Mutating a minibinder against a Marinobacter DUF306 protein

The target is a DUF306 domain-containing protein from Marinobacter.

Target sequence: MDKSWMTWRLTVVVSCLLGLAGCMSQPLMGSGNVPLTNTYWKLQEVAGAPMPDAGAASEAHLILRDDGVVNGFSGCNAFRGEYEVINNRNLVFSRMASTRRACHNIDIPEPAFFRALENTAGVQMEDRHLRLLDTDGQELAEFEAITQP

Starting binder sequence: MFFIRIIMRLLRNRRFREFIFYFLLRLQDEVYRFREENENSGFSREIREAIREILDIIEDMIFIVIRVEEELYRRRAQQ

All structures and binding outcomes here are computed predictions, with no affinity measurements behind them.

1. Should I expect the binder mutations R14→N + E59→A to leave binding intact, or change it? Result: Leave it intact, by prediction, so the starting design remains the baseline. In helix 2, position 14 gives up a salt bridge with target D67 but escapes the like charges of target R65 and R80. In helix 3, alanine 59 still rests against target T99 and R101 but loses the hydrogen bond to the R100 backbone. New contacts from binder Y22 and Q28 may offset the losses.

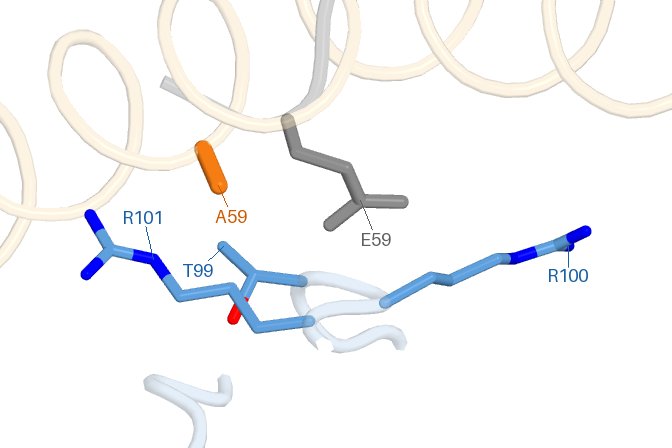
E59→A beside target T99, R100 and R101, with the old side chain gray, the new one orange and target residues blue. The close-ups each come from a single predicted structure, whose polar contacts are dashed; a bond that most other predictions lack is treated as absent in the text.

2. Which direction does predicted binding move with E18→R + E59→H? Result: Downward, and the baseline stays. Binder E18, in helix 2, forms a salt bridge with target R80, while E59 lies along target T99, R100 and R101. The candidate cannot be placed reliably, so its contacts are unknown. Removing two acids and adding an arginine plausibly suits this positively charged surface poorly.

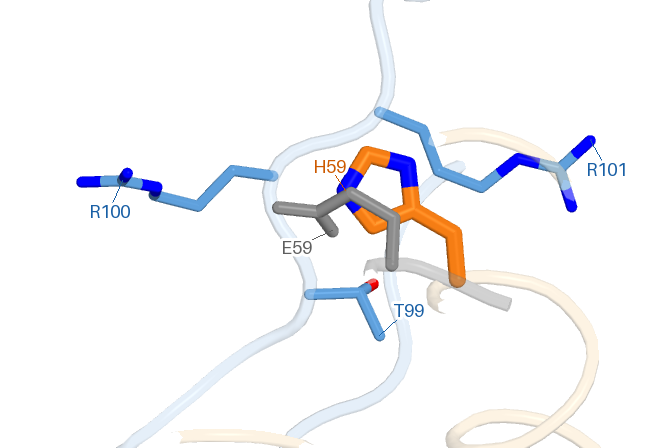
E59→H with target T99, R100 and R101.

3. Would the binder be predicted to bind better or worse after E69→D + A77→L? Result: Much better, and this candidate becomes the baseline. Both mutations are in helix 3. The shorter aspartate keeps the salt bridges to target R65 and R80, while leucine offers target N38 more surface than alanine does. Binder R67 also settles against target A78, and binder R14 and R17 each lose a like-charge neighbor. A closer fit is a reasonable inference, but neither mutation can be credited alone.

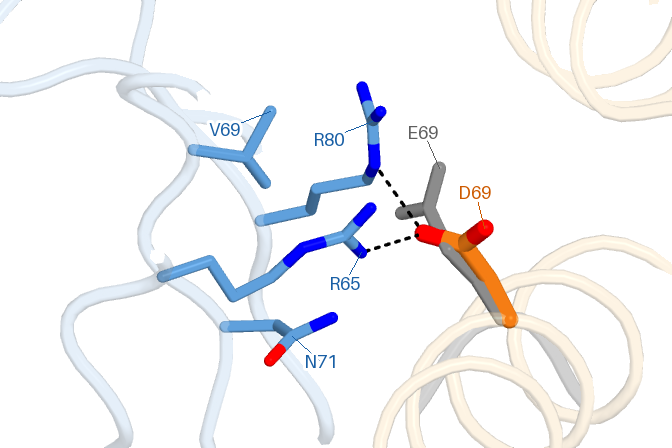
E69→D among target R65, V69, N71 and R80.

4. Is predicted binding diminished in the R15→A variant? Result: No, it is enhanced, and A15 joins the baseline. Neither side chain at this helix 2 position makes lasting contact with the target, so contacts do not explain the gain. Less positive charge on a binder facing several arginines may help.

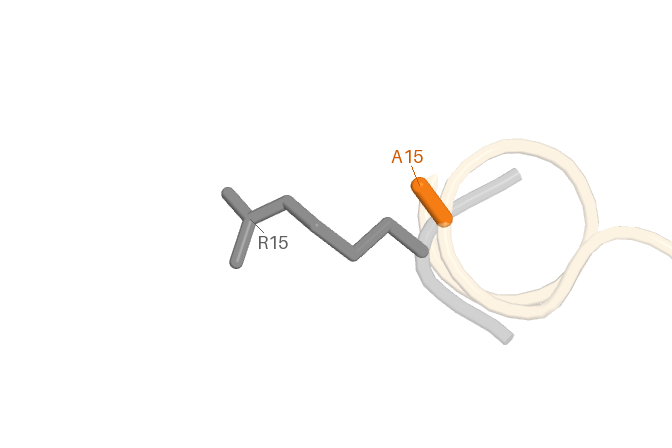
R15→A, with no target residue near enough to draw.

5. Would ordering F63→Y + L77→F give me a better binder than I have now? Result: No, a far worse one is predicted, and the baseline holds. In helix 3, binder F63 nestles among target F73, A78, T99 and R101, and binder L77 leans on target N38. The candidate has no dependable bound structure. Either the added hydroxyl or the new ring could crowd the interface, and this pair cannot distinguish them.

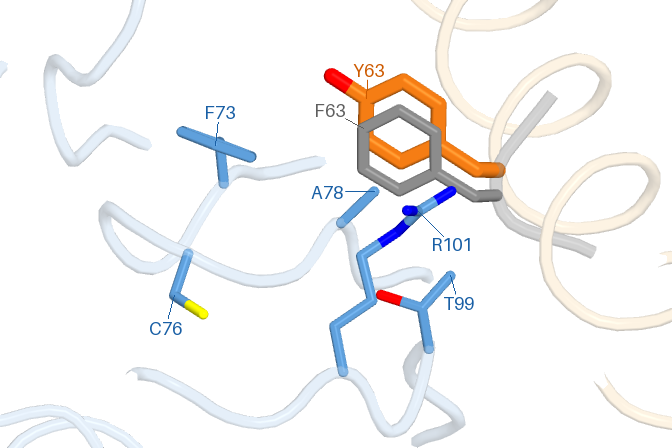
F63→Y with target F73, C76, A78, T99 and R101.

6. Should I expect D69→Q + L77→H to leave binding intact, or change it? Result: Change it, much for the worse in the prediction, so both are dropped. In the baseline, binder D69 pairs with target R65 and R80 and hydrogen-bonds to N71, while L77 touches target N38. No convincing complex emerges for the candidate. Neutral glutamine cannot form those salt bridges, though swapping leucine for a polar ring may also cost something.

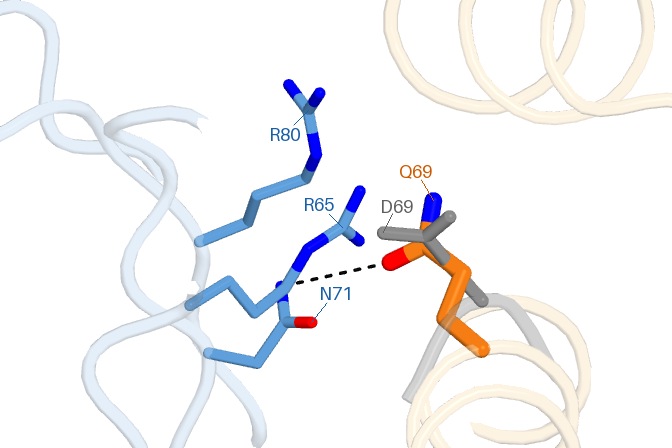
D69→Q near target R65, N71 and R80.

7. Which direction does predicted binding move with D69→Q + Y73→D? Result: Steeply downward, leaving the baseline unchanged. Binder Y73, a helical turn from D69, lies against target N38 and R65 and hydrogen-bonds to N38 and D66. The candidate's placement is too uncertain to read contacts from. It probably suffers from losing both the charge at 69 and the ring at 73, whose reach a short aspartate cannot match.

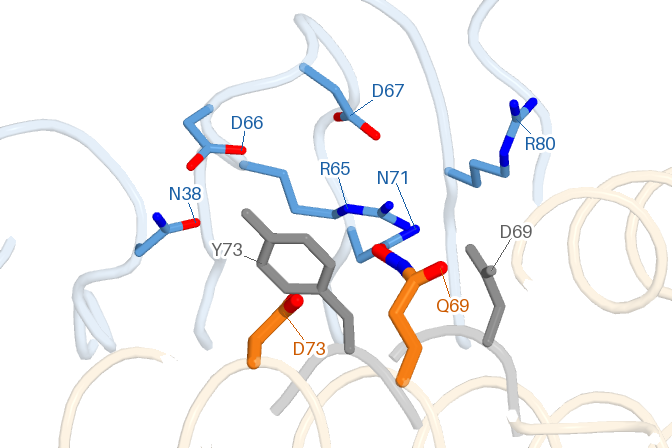
D69→Q + Y73→D with target N38, R65, D66, D67, N71 and R80.

8. Would the binder be predicted to bind better or worse after E59→N + I62→M? Result: Better, and both enter the baseline. In helix 3, asparagine 59 keeps the hydrogen bond to the target's R100 backbone and packs against R100 in place of T99. Methionine only grazes target S98 and T99, where isoleucine sat against T99. Binder Q28 gains a hydrogen bond to the target's S98 backbone. Better pairing with this loop may explain the gain, though neither mutation is isolated.

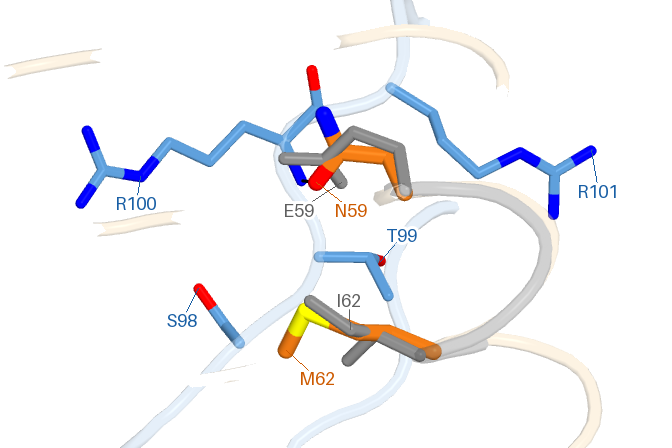
E59→N + I62→M along target S98, T99, R100 and R101.

9. Is predicted binding diminished in the E18→Q + Y73→Q variant? Result: Yes, greatly, so the baseline stands. Glutamine 18 loses the salt bridge to target R80. Glutamine 73 still hydrogen-bonds to target N38 and touches R65, but loses tyrosine's bonds to D66. The binder shifts, and its R67 and R74 lose packing. Similar size or hydrogen-bonding ability is apparently not enough to replace both an acid and a ring.

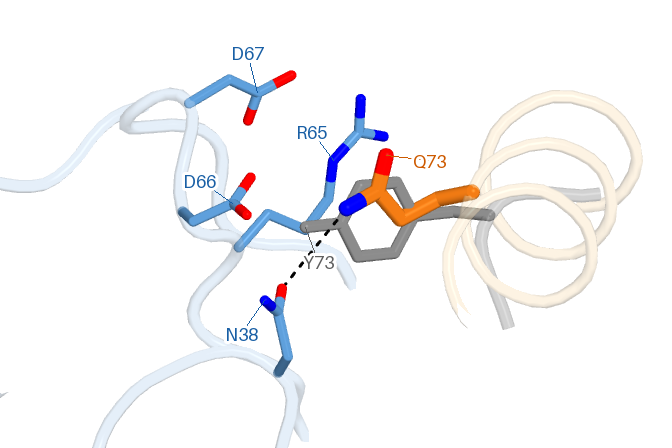
Y73→Q with target N38, R65, D66 and D67.

10. Would ordering Q78→R give me a better binder than I have now? Result: No, an equivalent one is predicted, and it is not adopted. At the end of helix 3, glutamine brushes target Q148, whereas arginine rests on target P149. Contact with the target's very tip seems to add little.

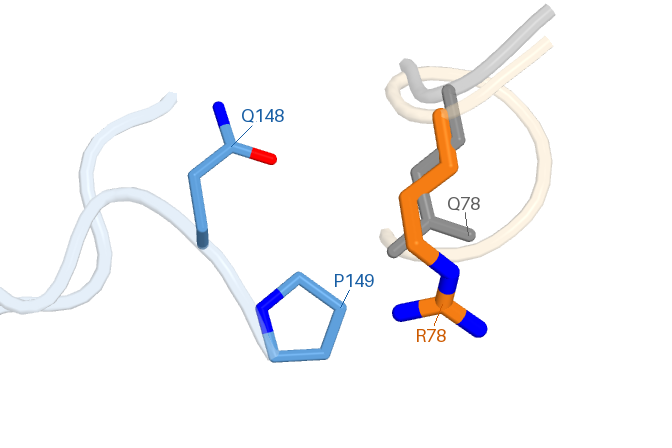
Q78→R beside target Q148 and P149.

11. Should I expect E18→Y + R74→Q to leave binding intact, or change it? Result: Change it, with a large predicted loss, and neither is kept. Tyrosine 18 hardly reaches target R80 and cannot replace the salt bridge. In helix 3, binder R74 spans target Y40 and I63, but the shorter glutamine reaches only I63. Either loss could matter, although every replacement of E18 so far accompanies a decline.

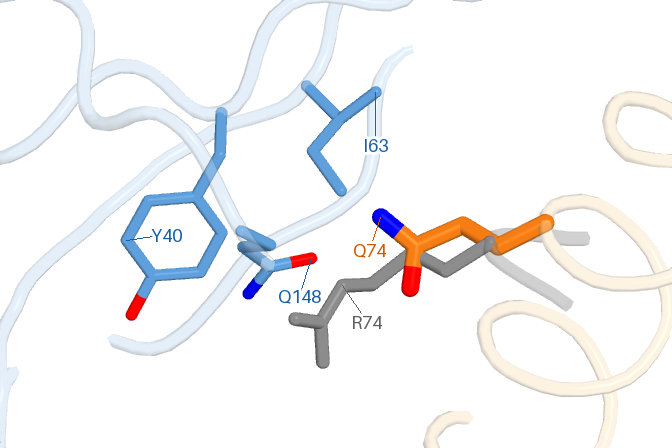
R74→Q with target Y40, I63 and Q148.

12. Which direction does predicted binding move with F21→Y + F63→Y? Result: Nowhere; it stays about flat, as does the baseline. In helix 2, tyrosine 21 lies on target R80 as phenylalanine does. Tyrosine 63 keeps target F73, A78 and R101 but loses T99. Both sites appear to accept a hydroxyl on the ring, which casts suspicion on L77→F in candidate 5, although the baseline has since changed.

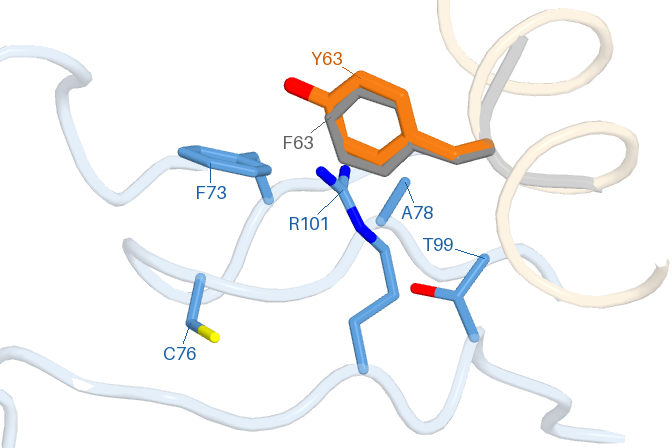
F63→Y among target F73, C76, A78, T99 and R101.

13. Would the binder be predicted to bind better or worse after F21→L + D69→N? Result: Worse, so the baseline is retained. Leucine 21 still packs against target R80. Asparagine 69 has nearly the shape of aspartate but no charge, and it loses both salt bridges, only skimming target R65 and N71. The missing charge is the likelier cause, in line with both D69→Q candidates.

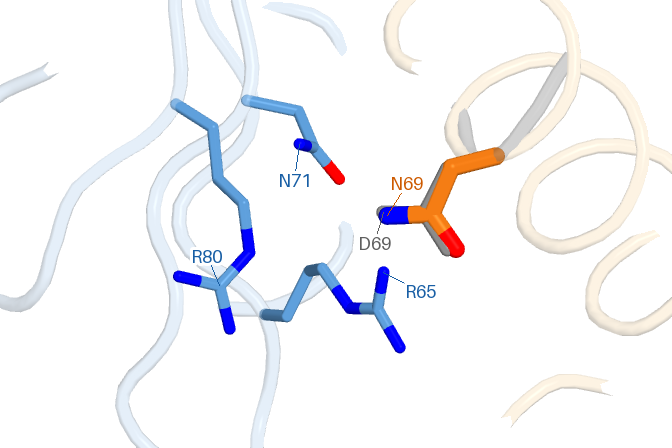
D69→N with target R65, N71 and R80.

14. Is predicted binding diminished in the F21→E + F63→Q variant? Result: Yes, severely, and the candidate is set aside. Glutamate 21 gains a salt bridge with target R80, but binder E18 loses its own. Of the four target residues around the ring at 63, glutamine keeps only F73. The binder moves, and its N59 loses the bond to the target's R100 backbone. Giving up two aromatic contacts seems to cost more than the new ones return.

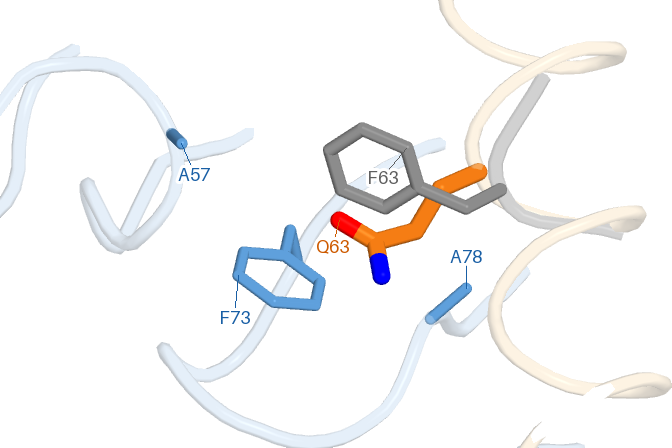
F63→Q with target A57, F73 and A78, the old binder overlaid on the new pose.

15. Would ordering I66→M + E70→D give me a better binder than I have now? Result: No, a much worse one is predicted, so nothing carries forward. In helix 3, methionine 66 keeps isoleucine's contacts with target A78, F79 and R80. Aspartate 70 trades the hydrogen bond to target H61 and packing on I63 for bonds to R65 and N71. Binder E18 also loses its salt bridge, and binder F63 leaves target F73. Glutamate's extra length may matter, though methionine could also disturb the fit.

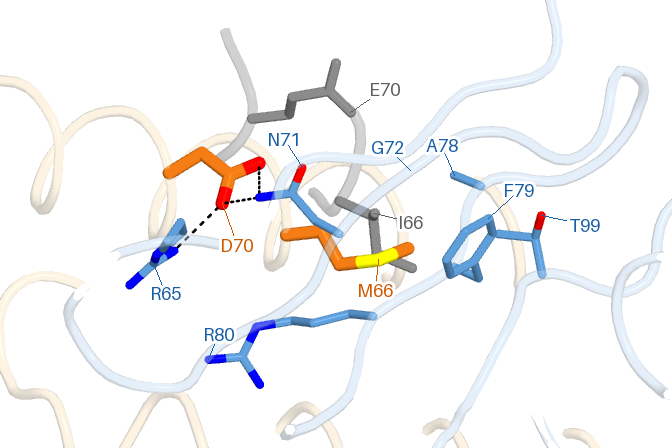
I66→M + E70→D with target R65, N71, G72, A78, F79, R80 and T99.

16. Should I expect M62→L + Q78→R to leave binding intact, or change it? Result: Change it, for the better by prediction, making this the new baseline. Leucine 62 packs against target T99, which methionine only grazes, and binder F63 adds a contact with target N77. Arginine 78 lightly touches target Q148 and P149. Since Q78→R alone makes little difference on the same baseline, leucine probably supplies the gain.

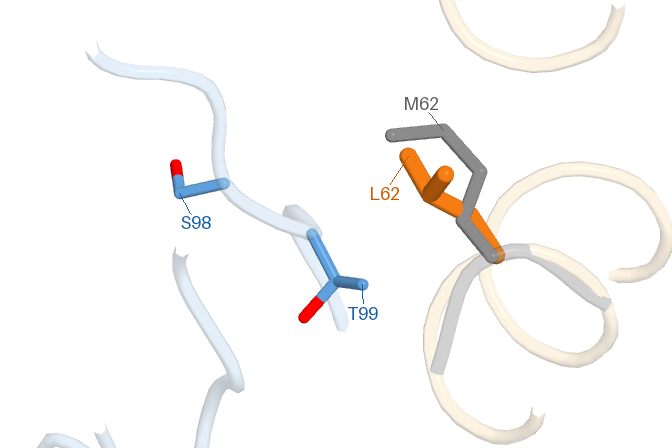
M62→L beside target S98 and T99.

17. Which direction does predicted binding move with R9→I + R48→Q? Result: Nowhere appreciable, and the baseline remains. Binder positions 9, in helix 1, and 48, in helix 3, make no persistent target contact before or after, though the pose shifts. Removing positive charge evidently does not always bring a predicted gain.

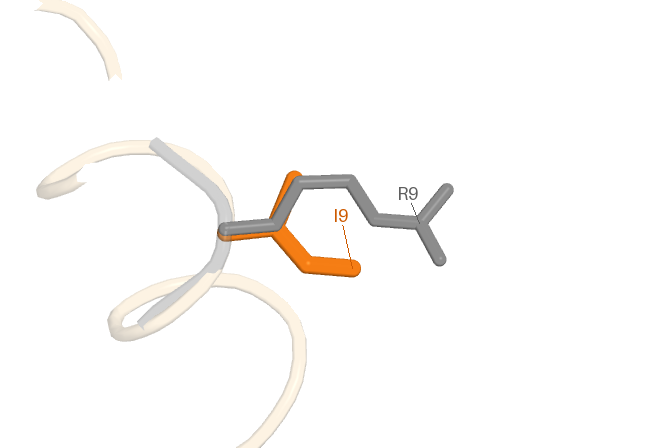
R9→I, with the old binder overlaid on the new pose and no target residue near enough to draw.

The best design is candidate 16, which carries R15→A + E59→N + M62→L (originally I62) + E69→D + A77→L + Q78→R. It is predicted to bind far better than the start, with a confidently modelled interface.

Final binder sequence: MFFIRIIMRLLRNRAFREFIFYFLLRLQDEVYRFREENENSGFSREIREAIREILDIINDMLFIVIRVDEELYRRRLRQ

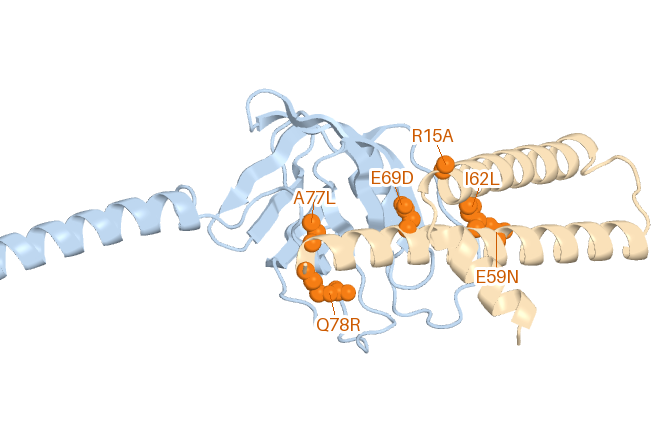
The final complex, with the target pale blue, the binder pale orange and side chains that differ from the start as orange spheres.

What does this target want from a binder? The predictions favor helix 3 as the main contact surface, supported by helix 2, with acids facing the target's arginines: D69 for target R65 and R80, E18 for R80, and the unvaried D60 for R101. They favor an aromatic ring at binder 63, against target F73 and A78, and another at 21, against target R80. Leucine suits binder 62, on target T99, and 77, on target N38, while N59 bonds to the target's R100 backbone. The best design also keeps I66 on target A78 and F79, E70 reaching target H61, Y73 bridging target N38 and D66, and R74 across target Y40 and I63.

The predictions argue against neutralizing binder 18 or 69, replacing the rings at 63 or 73 with smaller polar side chains, putting a ring at 77, or shortening 70 or 74. These warnings all come from paired mutations, so the blame on any one position remains an inference.